User: What surface does this antibody Fv cover on its target, a large polyvalent protein-associated domain-containing protein from Spirosomataceae?

Target sequence: MELSLLRRLARERVKQDLVLPNVGIYREELGAEIRFNMAGVKECINQPFDPYREKILLLIDGLEEALLNATYVGFTSQQNHNRQHVVGYHFFETRIGGKTAYFNVQLTVQNQNYLYSITESIRWETLEQKNT

Starting Fv: VH: EVKLHQSGAELVNPGASVKISCKAPGYTSKHDLYEWVKQRPGHGLEWIGEIFPYYGLINYNEKFKDKATFTADTSSNTAYMQLSSLTSDDSAVYYCAKNSFQYWGQGTTVTVSS VL: DIELTQSPSSMYASLGERVTITCKASQDIDGFLNWFQQKPGKSPKTLIYHTNILADGVPSRFSGSGSGQDYSLIISSLEFEDMGIYYCLQDKTLPLTFGGGTKLELK

Predicted starting complex, target first:
Amino acid sequence: MELSLLRRLARERVKQDLVLPNVGIYREELGAEIRFNMAGVKECINQPFDPYREKILLLIDGLEEALLNATYVGFTSQQNHNRQHVVGYHFFETRIGGKTAYFNVQLTVQNQNYLYSITESIRWETLEQKNT
Amino acid sequence: EVKLHQSGAELVNPGASVKISCKAPGYTSKHDLYEWVKQRPGHGLEWIGEIFPYYGLINYNEKFKDKATFTADTSSNTAYMQLSSLTSDDSAVYYCAKNSFQYWGQGTTVTVSS
Amino acid sequence: DIELTQSPSSMYASLGERVTITCKASQDIDGFLNWFQQKPGKSPKTLIYHTNILADGVPSRFSGSGSGQDYSLIISSLEFEDMGIYYCLQDKTLPLTFGGGTKLELK
């Protein structure tokens, strides 16, 4: 019951506070803002994650600050020809529930950045550039 | 055994408004959610909408957006639903529930006279 | 809006029988389906969350199953106190929507 409540709150909070107002979180490494859409919000909520409850709490109360404070890790080009609208993904490291986690930020062919998912790991071998 | 206490039955004229209260016992949480449900004979249950009081987030079922208005007072642990411009179609039992229907109120019967 | 179709709309069953009530959603709701019981003159009571999680204080003779669009509530051995109307509710997508109800009566 509590997780169902928290998931609904997270979805509505991000929708009303970030998606509908078209809020952007500026990152110097991108020279641009990270924005939000409902596809990314649904993916962040629905993707398995350990610790899951703490990820959902982050979406409710701490997402913007966590994105501002996350450490840029690198970029991976999209090489799947079935995803022609995607240039690639930027990854930012954060901590959720005392564990390392990653914001996966999708870069589109329209040069827009959207938070796509929050993951437990990344494929380090696919990063195309130095990790400063 | 936690129960929500709703305000009493209302008999009102067409065009009037009513405000139903829903008081929860115990502690408040920033994650609290109040839900409102309508029940008419032969129409089953309809979700009117919800309010997350701490965050000020409100979702109305589109069918009720011009009918219902939600407010809440966290200091008294009470949610409110106001129904406006009442017609005979608004005659029903109205329930509040808390935290994804974990707790229910006893219901408030609203009767709109003809 | 996601439409929930409950079957049957009403039924008679004897004490001790196994009862199954179904709820079909108009689209995939990914297990976000809940079950409620309403006895005559009373408020609804939550029985099951998220397909198969029993609410506190609900007897173990109640269970739920399903996935995708198709869900069931099962009473393994019907008792007198189980008479009433049963509703399903989806909470995948706003607005939240209820099924039409299933009236369960004792023979």

Reply: Mainly the N-terminal helix, where hydrophobic L5 and L9 lie beside charged R8, R11 and E12, plus a patch at I60 and D61. Numbering is sequential along each chain. All structures and binding changes here are computed, not measured.

User: Before I order light-chain F32→W, does it hurt binding?

Reply: No, it is predicted to be essentially neutral. Either CDR-L1 ring rests against target R7, and a hydrogen bond gained elsewhere accompanies one lost. The starting design remains the incumbent.

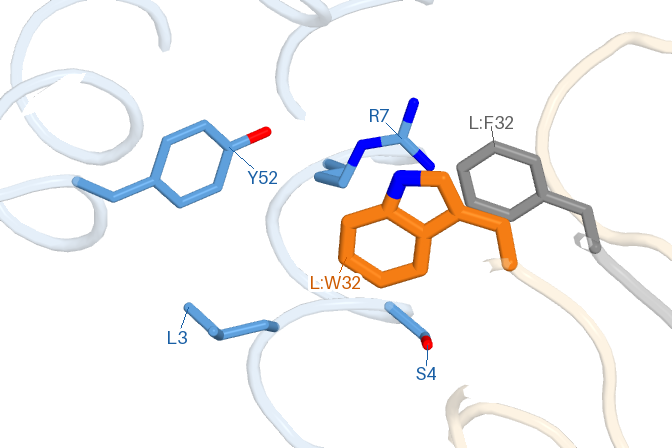
Light-chain F32→W near target R7, with the old side chain gray, the new one orange and target residues blue. Dashes in these pictures mark polar contacts in a single prediction; only those that persist from model to model count as bonds in the text.

User: Any benefit from heavy-chain S100→A?

Reply: No predicted benefit or harm, so serine stays. Alanine gives up this CDR-H3 hydrogen bond to target R8, which appears dispensable.

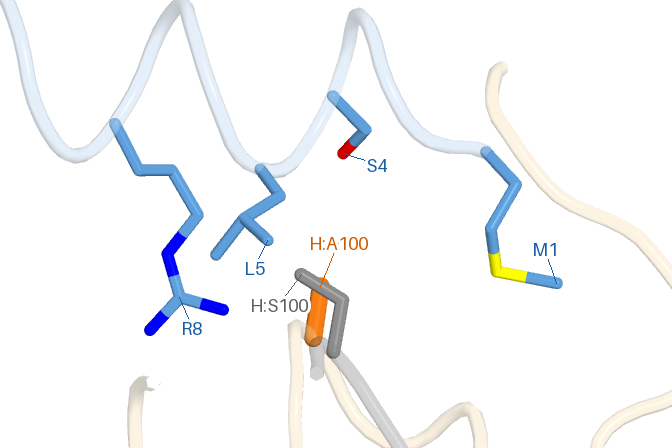
Heavy-chain S100→A near target S4, L5 and R8.

User: Would heavy-chain E50→Y + light-chain L96→Q compromise the hold?

Reply: Yes, severely in the prediction, so both are dropped. The mutant has no reliable pose. Removing E50's salt bridge to target R8 is a plausible cause, though L96 also grazes that arginine.

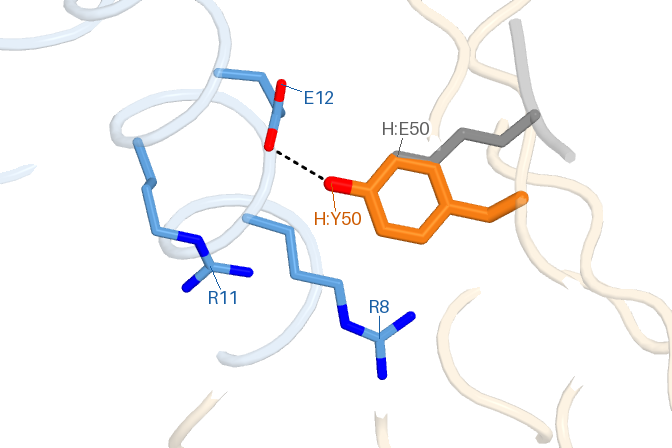
Heavy-chain E50→Y near target R8, R11 and E12.

User: How would heavy-chain E35→K + F52→L change engagement?

Reply: Predicted engagement weakens sharply, with no trustworthy pose, and neither is kept. Lysine reverses a charge that pairs with target R8, while leucine replaces a ring covering R8 and L9. Either could be responsible.

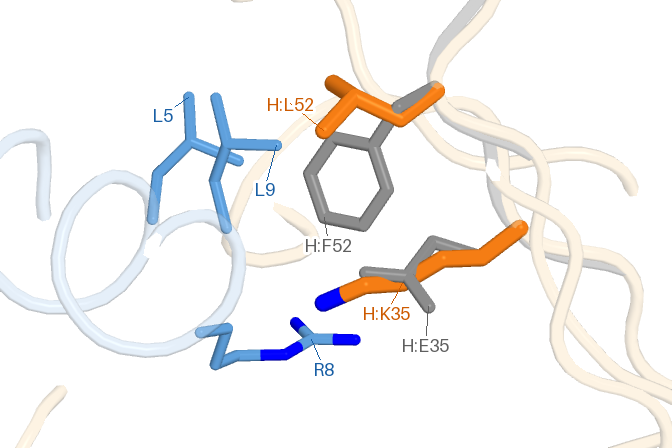
Heavy-chain E35→K + F52→L laid onto the earlier pose, near target L5, R8 and L9.

User: Is the interaction likely to be reinforced by light-chain L96→M?

Reply: Yes, likely reinforced, and this mutant becomes the incumbent. Both CDR-L3 side chains only brush target R8, so the contacts don't explain the gain.

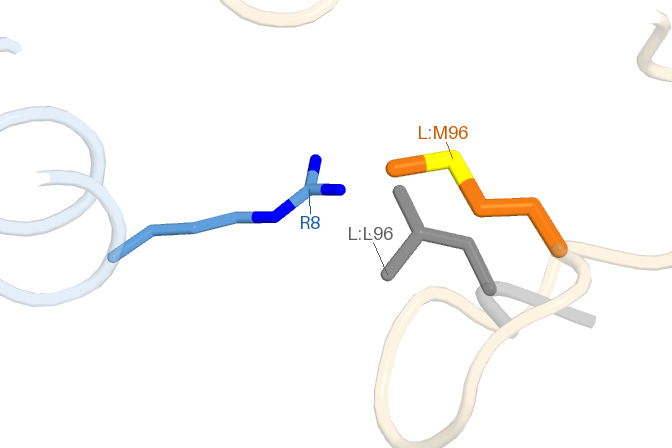
Light-chain L96→M beside target R8.

User: Does heavy-chain F52→L + N59→H improve recognition?

Reply: No, predicted recognition worsens greatly, and the incumbent stands. In CDR-H2, F52 lies against target L9, while N59 skims E12 and Q16. The mutant's pose is uncertain, but F52→L recurring in a large loss casts suspicion on it.

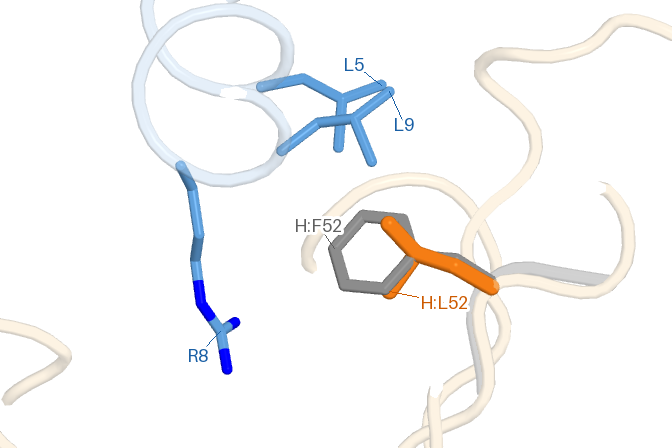
Heavy-chain F52→L laid onto the earlier pose, near target L5, R8 and L9.

User: Would ordering light-chain F32→Y + L94→D cost me binding?

Reply: No, it is predicted to help greatly, making this the incumbent. CDR-L3 L94 merely grazes target E12, whereas aspartate forms salt bridges with R8 and R11, despite E12's like charge. Heavy-chain E35 loses its R8 bridge. Y32 makes light contact with target R7 and N46, where phenylalanine has no steady partner. The new bridges are the likelier cause, though the swaps aren't separated.

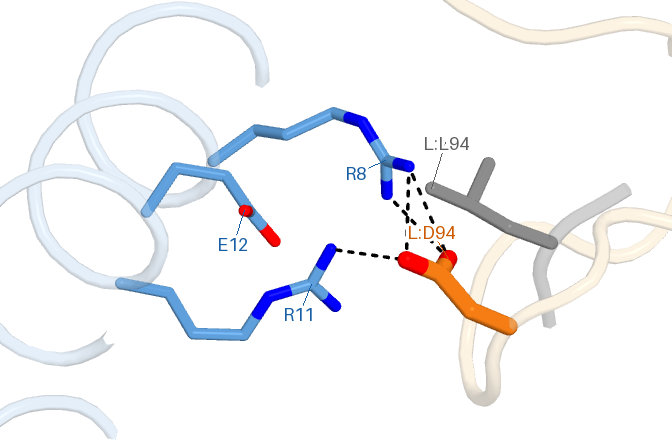
Light-chain L94→D near target R8, R11 and E12.

User: Anything to gain from heavy-chain S100→D + light-chain D94→N?

Reply: No, the pair is a predicted liability and is discarded. D100 gains a salt bridge to target R8 and a hydrogen bond to L5's backbone, but neutral N94 loses the bridges to R8 and R11. Where the negative charge sits seems to matter.

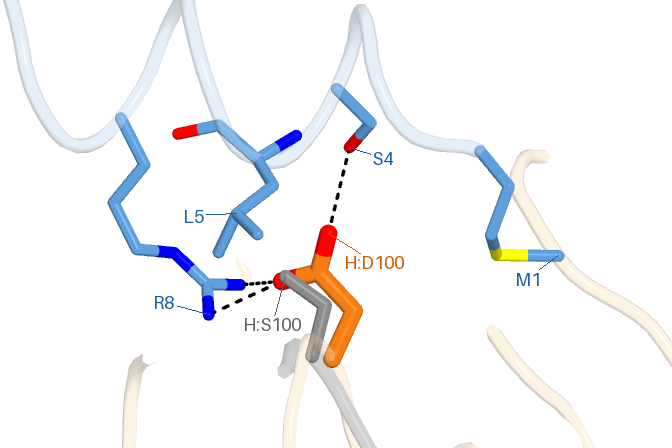
Heavy-chain S100→D near target S4, L5 and R8.

User: Would heavy-chain L33→I + F52→M loosen the hold?

Reply: Unlikely; the predicted hold stays about the same, as does the incumbent. Methionine retains target L9 and E12 but loses R8, while CDR-H1 isoleucine extends from L5 to R8 and L9, possibly compensating.

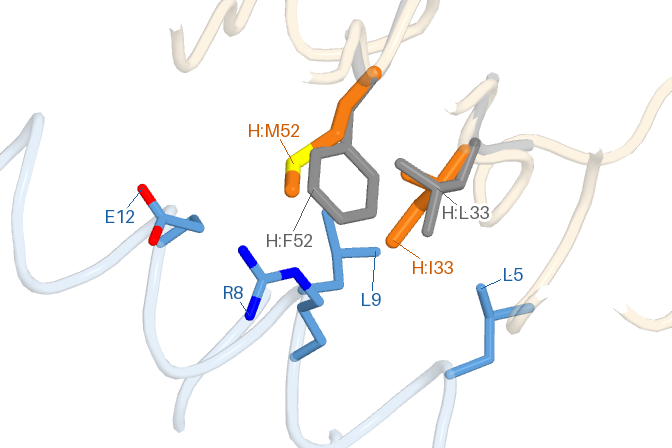
Heavy-chain L33→I + F52→M near target L5, R8, L9 and E12.

User: What does light-chain K92→R do to engagement?

Reply: It leaves predicted engagement about level, so lysine stays. Lysine hardly reaches target R11, and arginine approaches the similarly charged K42, perhaps offsetting a new hydrogen bond from light-chain Y32 to target N46.

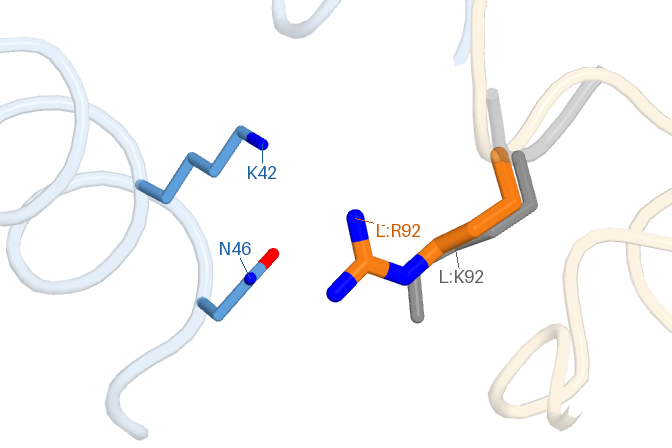
Light-chain K92→R near target K42 and N46.

User: Would heavy-chain H31→L + F52→I reinforce the interaction?

Reply: No, it is likely undermined badly, and both are dropped. Leucine keeps histidine's contacts with target L6 and L9, but isoleucine loses the ring's contacts with R8 and E12. Heavy-chain Y55 also loses its hold on target L9 and R13 and its hydrogen bond to D61. A shorter, branched residue at 52 may support this patch poorly.

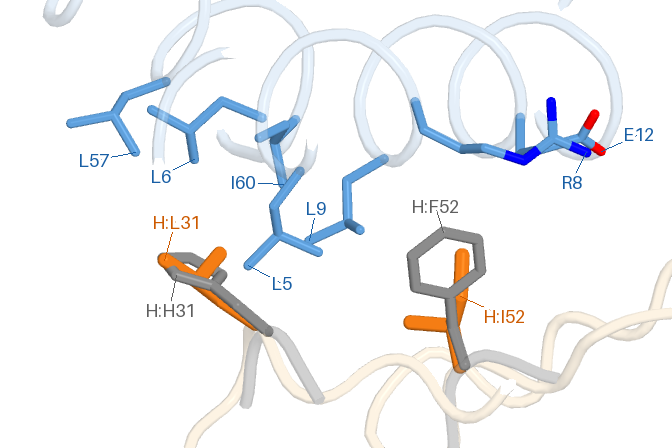
Heavy-chain H31→L + F52→I near target L6, R8, L9 and E12.

User: Is recognition better with heavy-chain N99→Y + light-chain Y49→F?

Reply: No, it is predicted to worsen, so neither carries forward. Tyrosine at 99 meets target L5 just as asparagine does. Framework F49 still touches target M1 but lacks the hydroxyl that bonds to its backbone, a possible cause.

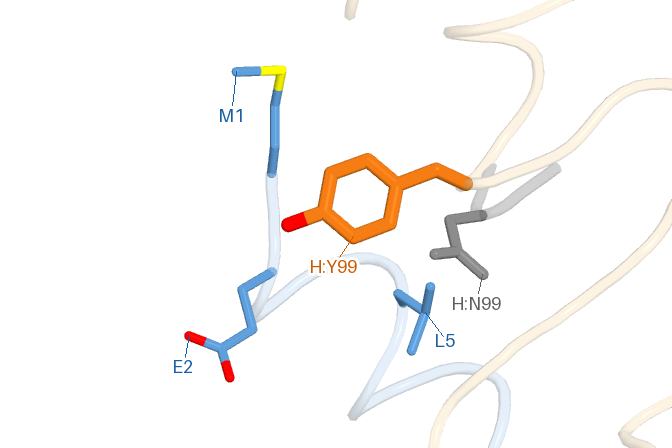
Heavy-chain N99→Y near target M1, E2 and L5.

User: Before heavy-chain E50→V goes on the order sheet, does it hurt?

Reply: Yes, predicted binding suffers heavily, so glutamate stays. Valine forfeits the CDR-H2 salt bridge and close packing with target R8, and light-chain D94 loses its R8 bridge too. Heavy-chain E35 regains one, apparently not enough. This lone swap suggests E50 anchors the charged network.

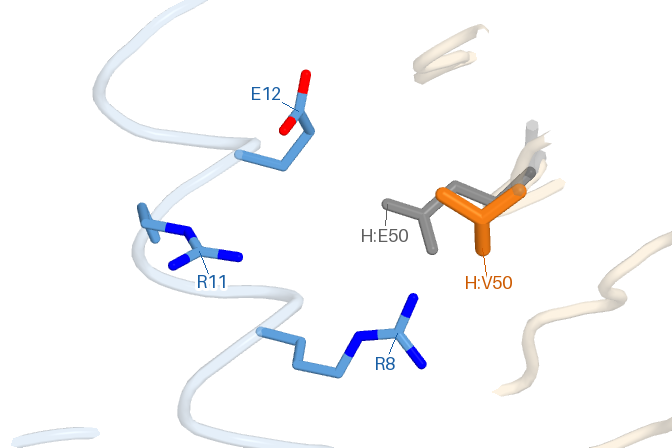
Heavy-chain E50→V near target R8, R11 and E12.

User: Any benefit from heavy-chain S100→R + light-chain G31→K?

Reply: Yes, a predicted benefit, and this is the new incumbent. Serine only skims the helix's start, whereas arginine lies along target M1, S4, L5 and R8 and hydrogen-bonds to S4. That reach may outweigh repulsion from R8. Neither residue at light-chain 31 makes steady contact, but a contribution there can't be excluded.

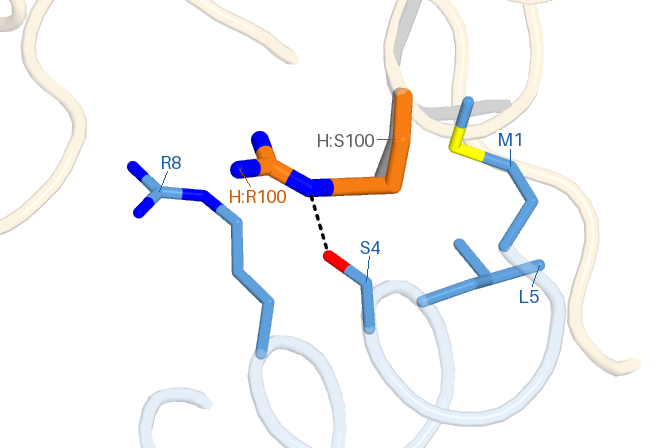
Heavy-chain S100→R near target M1, S4, L5 and R8.

User: Would heavy-chain I58→V compromise the hold?

Reply: Unlikely; the modelled hold is much the same, and isoleucine stays. This position hydrogen-bonds to target Q16 through its backbone, which valine does equally well.

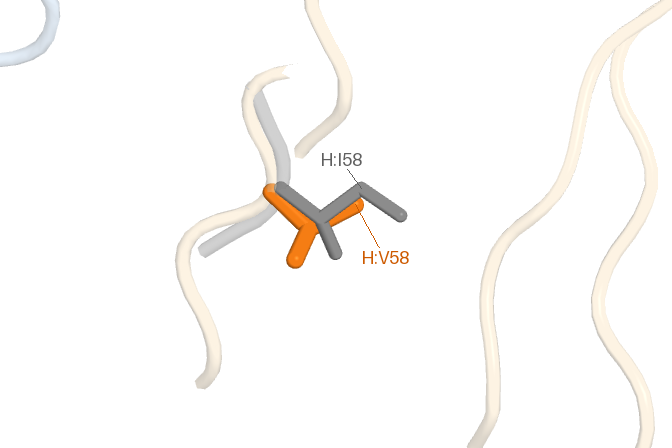
Heavy-chain I58→V, with no target residue close enough to be drawn.

User: How would heavy-chain L57→F change engagement?

Reply: It weakens predicted engagement, so leucine stays. Leucine in CDR-H2 rests on target R13 and Q16, and phenylalanine adds L9, E12 and D17. The wider contact doesn't explain the loss, though the ring may crowd the site.

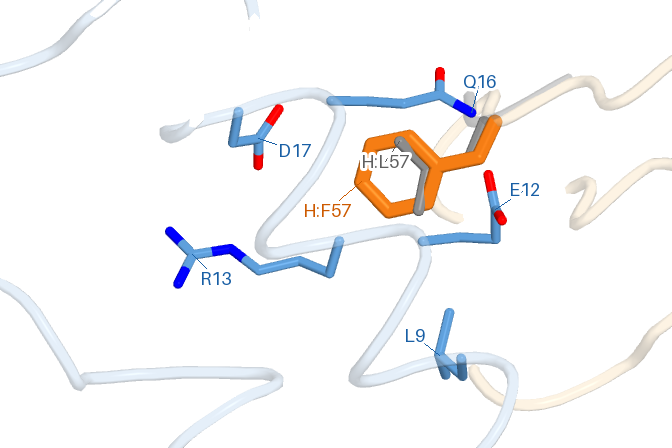
Heavy-chain L57→F near target L9, E12, R13, Q16 and D17.

User: Which design comes out best overall?

Reply: The one carrying heavy-chain S100→R and light-chain G31→K + F32→Y + L94→D + L96→M. It is predicted to bind far better than the start, with a confidently modelled interface.

Final Fv: VH: EVKLHQSGAELVNPGASVKISCKAPGYTSKHDLYEWVKQRPGHGLEWIGEIFPYYGLINYNEKFKDKATFTADTSSNTAYMQLSSLTSDDSAVYYCAKNRFQYWGQGTTVTVSS VL: DIELTQSPSSMYASLGERVTITCKASQDIDKYLNWFQQKPGKSPKTLIYHTNILADGVPSRFSGSGSGQDYSLIISSLEFEDMGIYYCLQDKTDPMTFGGGTKLELK

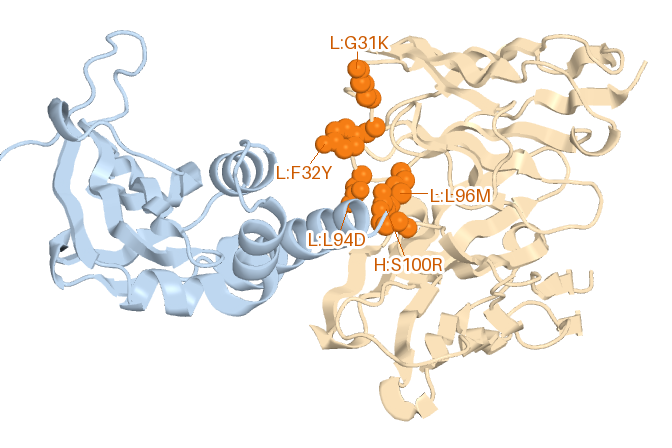
The whole final complex, with the target pale blue, the binder pale orange and changed side chains as orange spheres.

User: What does this target want from a binder?

Reply: The predictions favor acids at heavy-chain 50 and light-chain 94 to pair with target R8, the latter also reaching R11. They favor hydrophobic cover for target L5 and L9 from heavy-chain L33 and F52, with heavy-chain Y55 and K30 engaging target D61. At the helix's start, the best design uses long heavy-chain R100 and the hydroxyl of light-chain Y49. Methionine is preferred to leucine at light-chain 96.

They argue against removing either acid or enlarging heavy-chain L57 to phenylalanine. More tentatively, since the evidence comes from paired swaps, they disfavor leucine or isoleucine at heavy-chain 52 and losing the light-chain Y49 hydroxyl.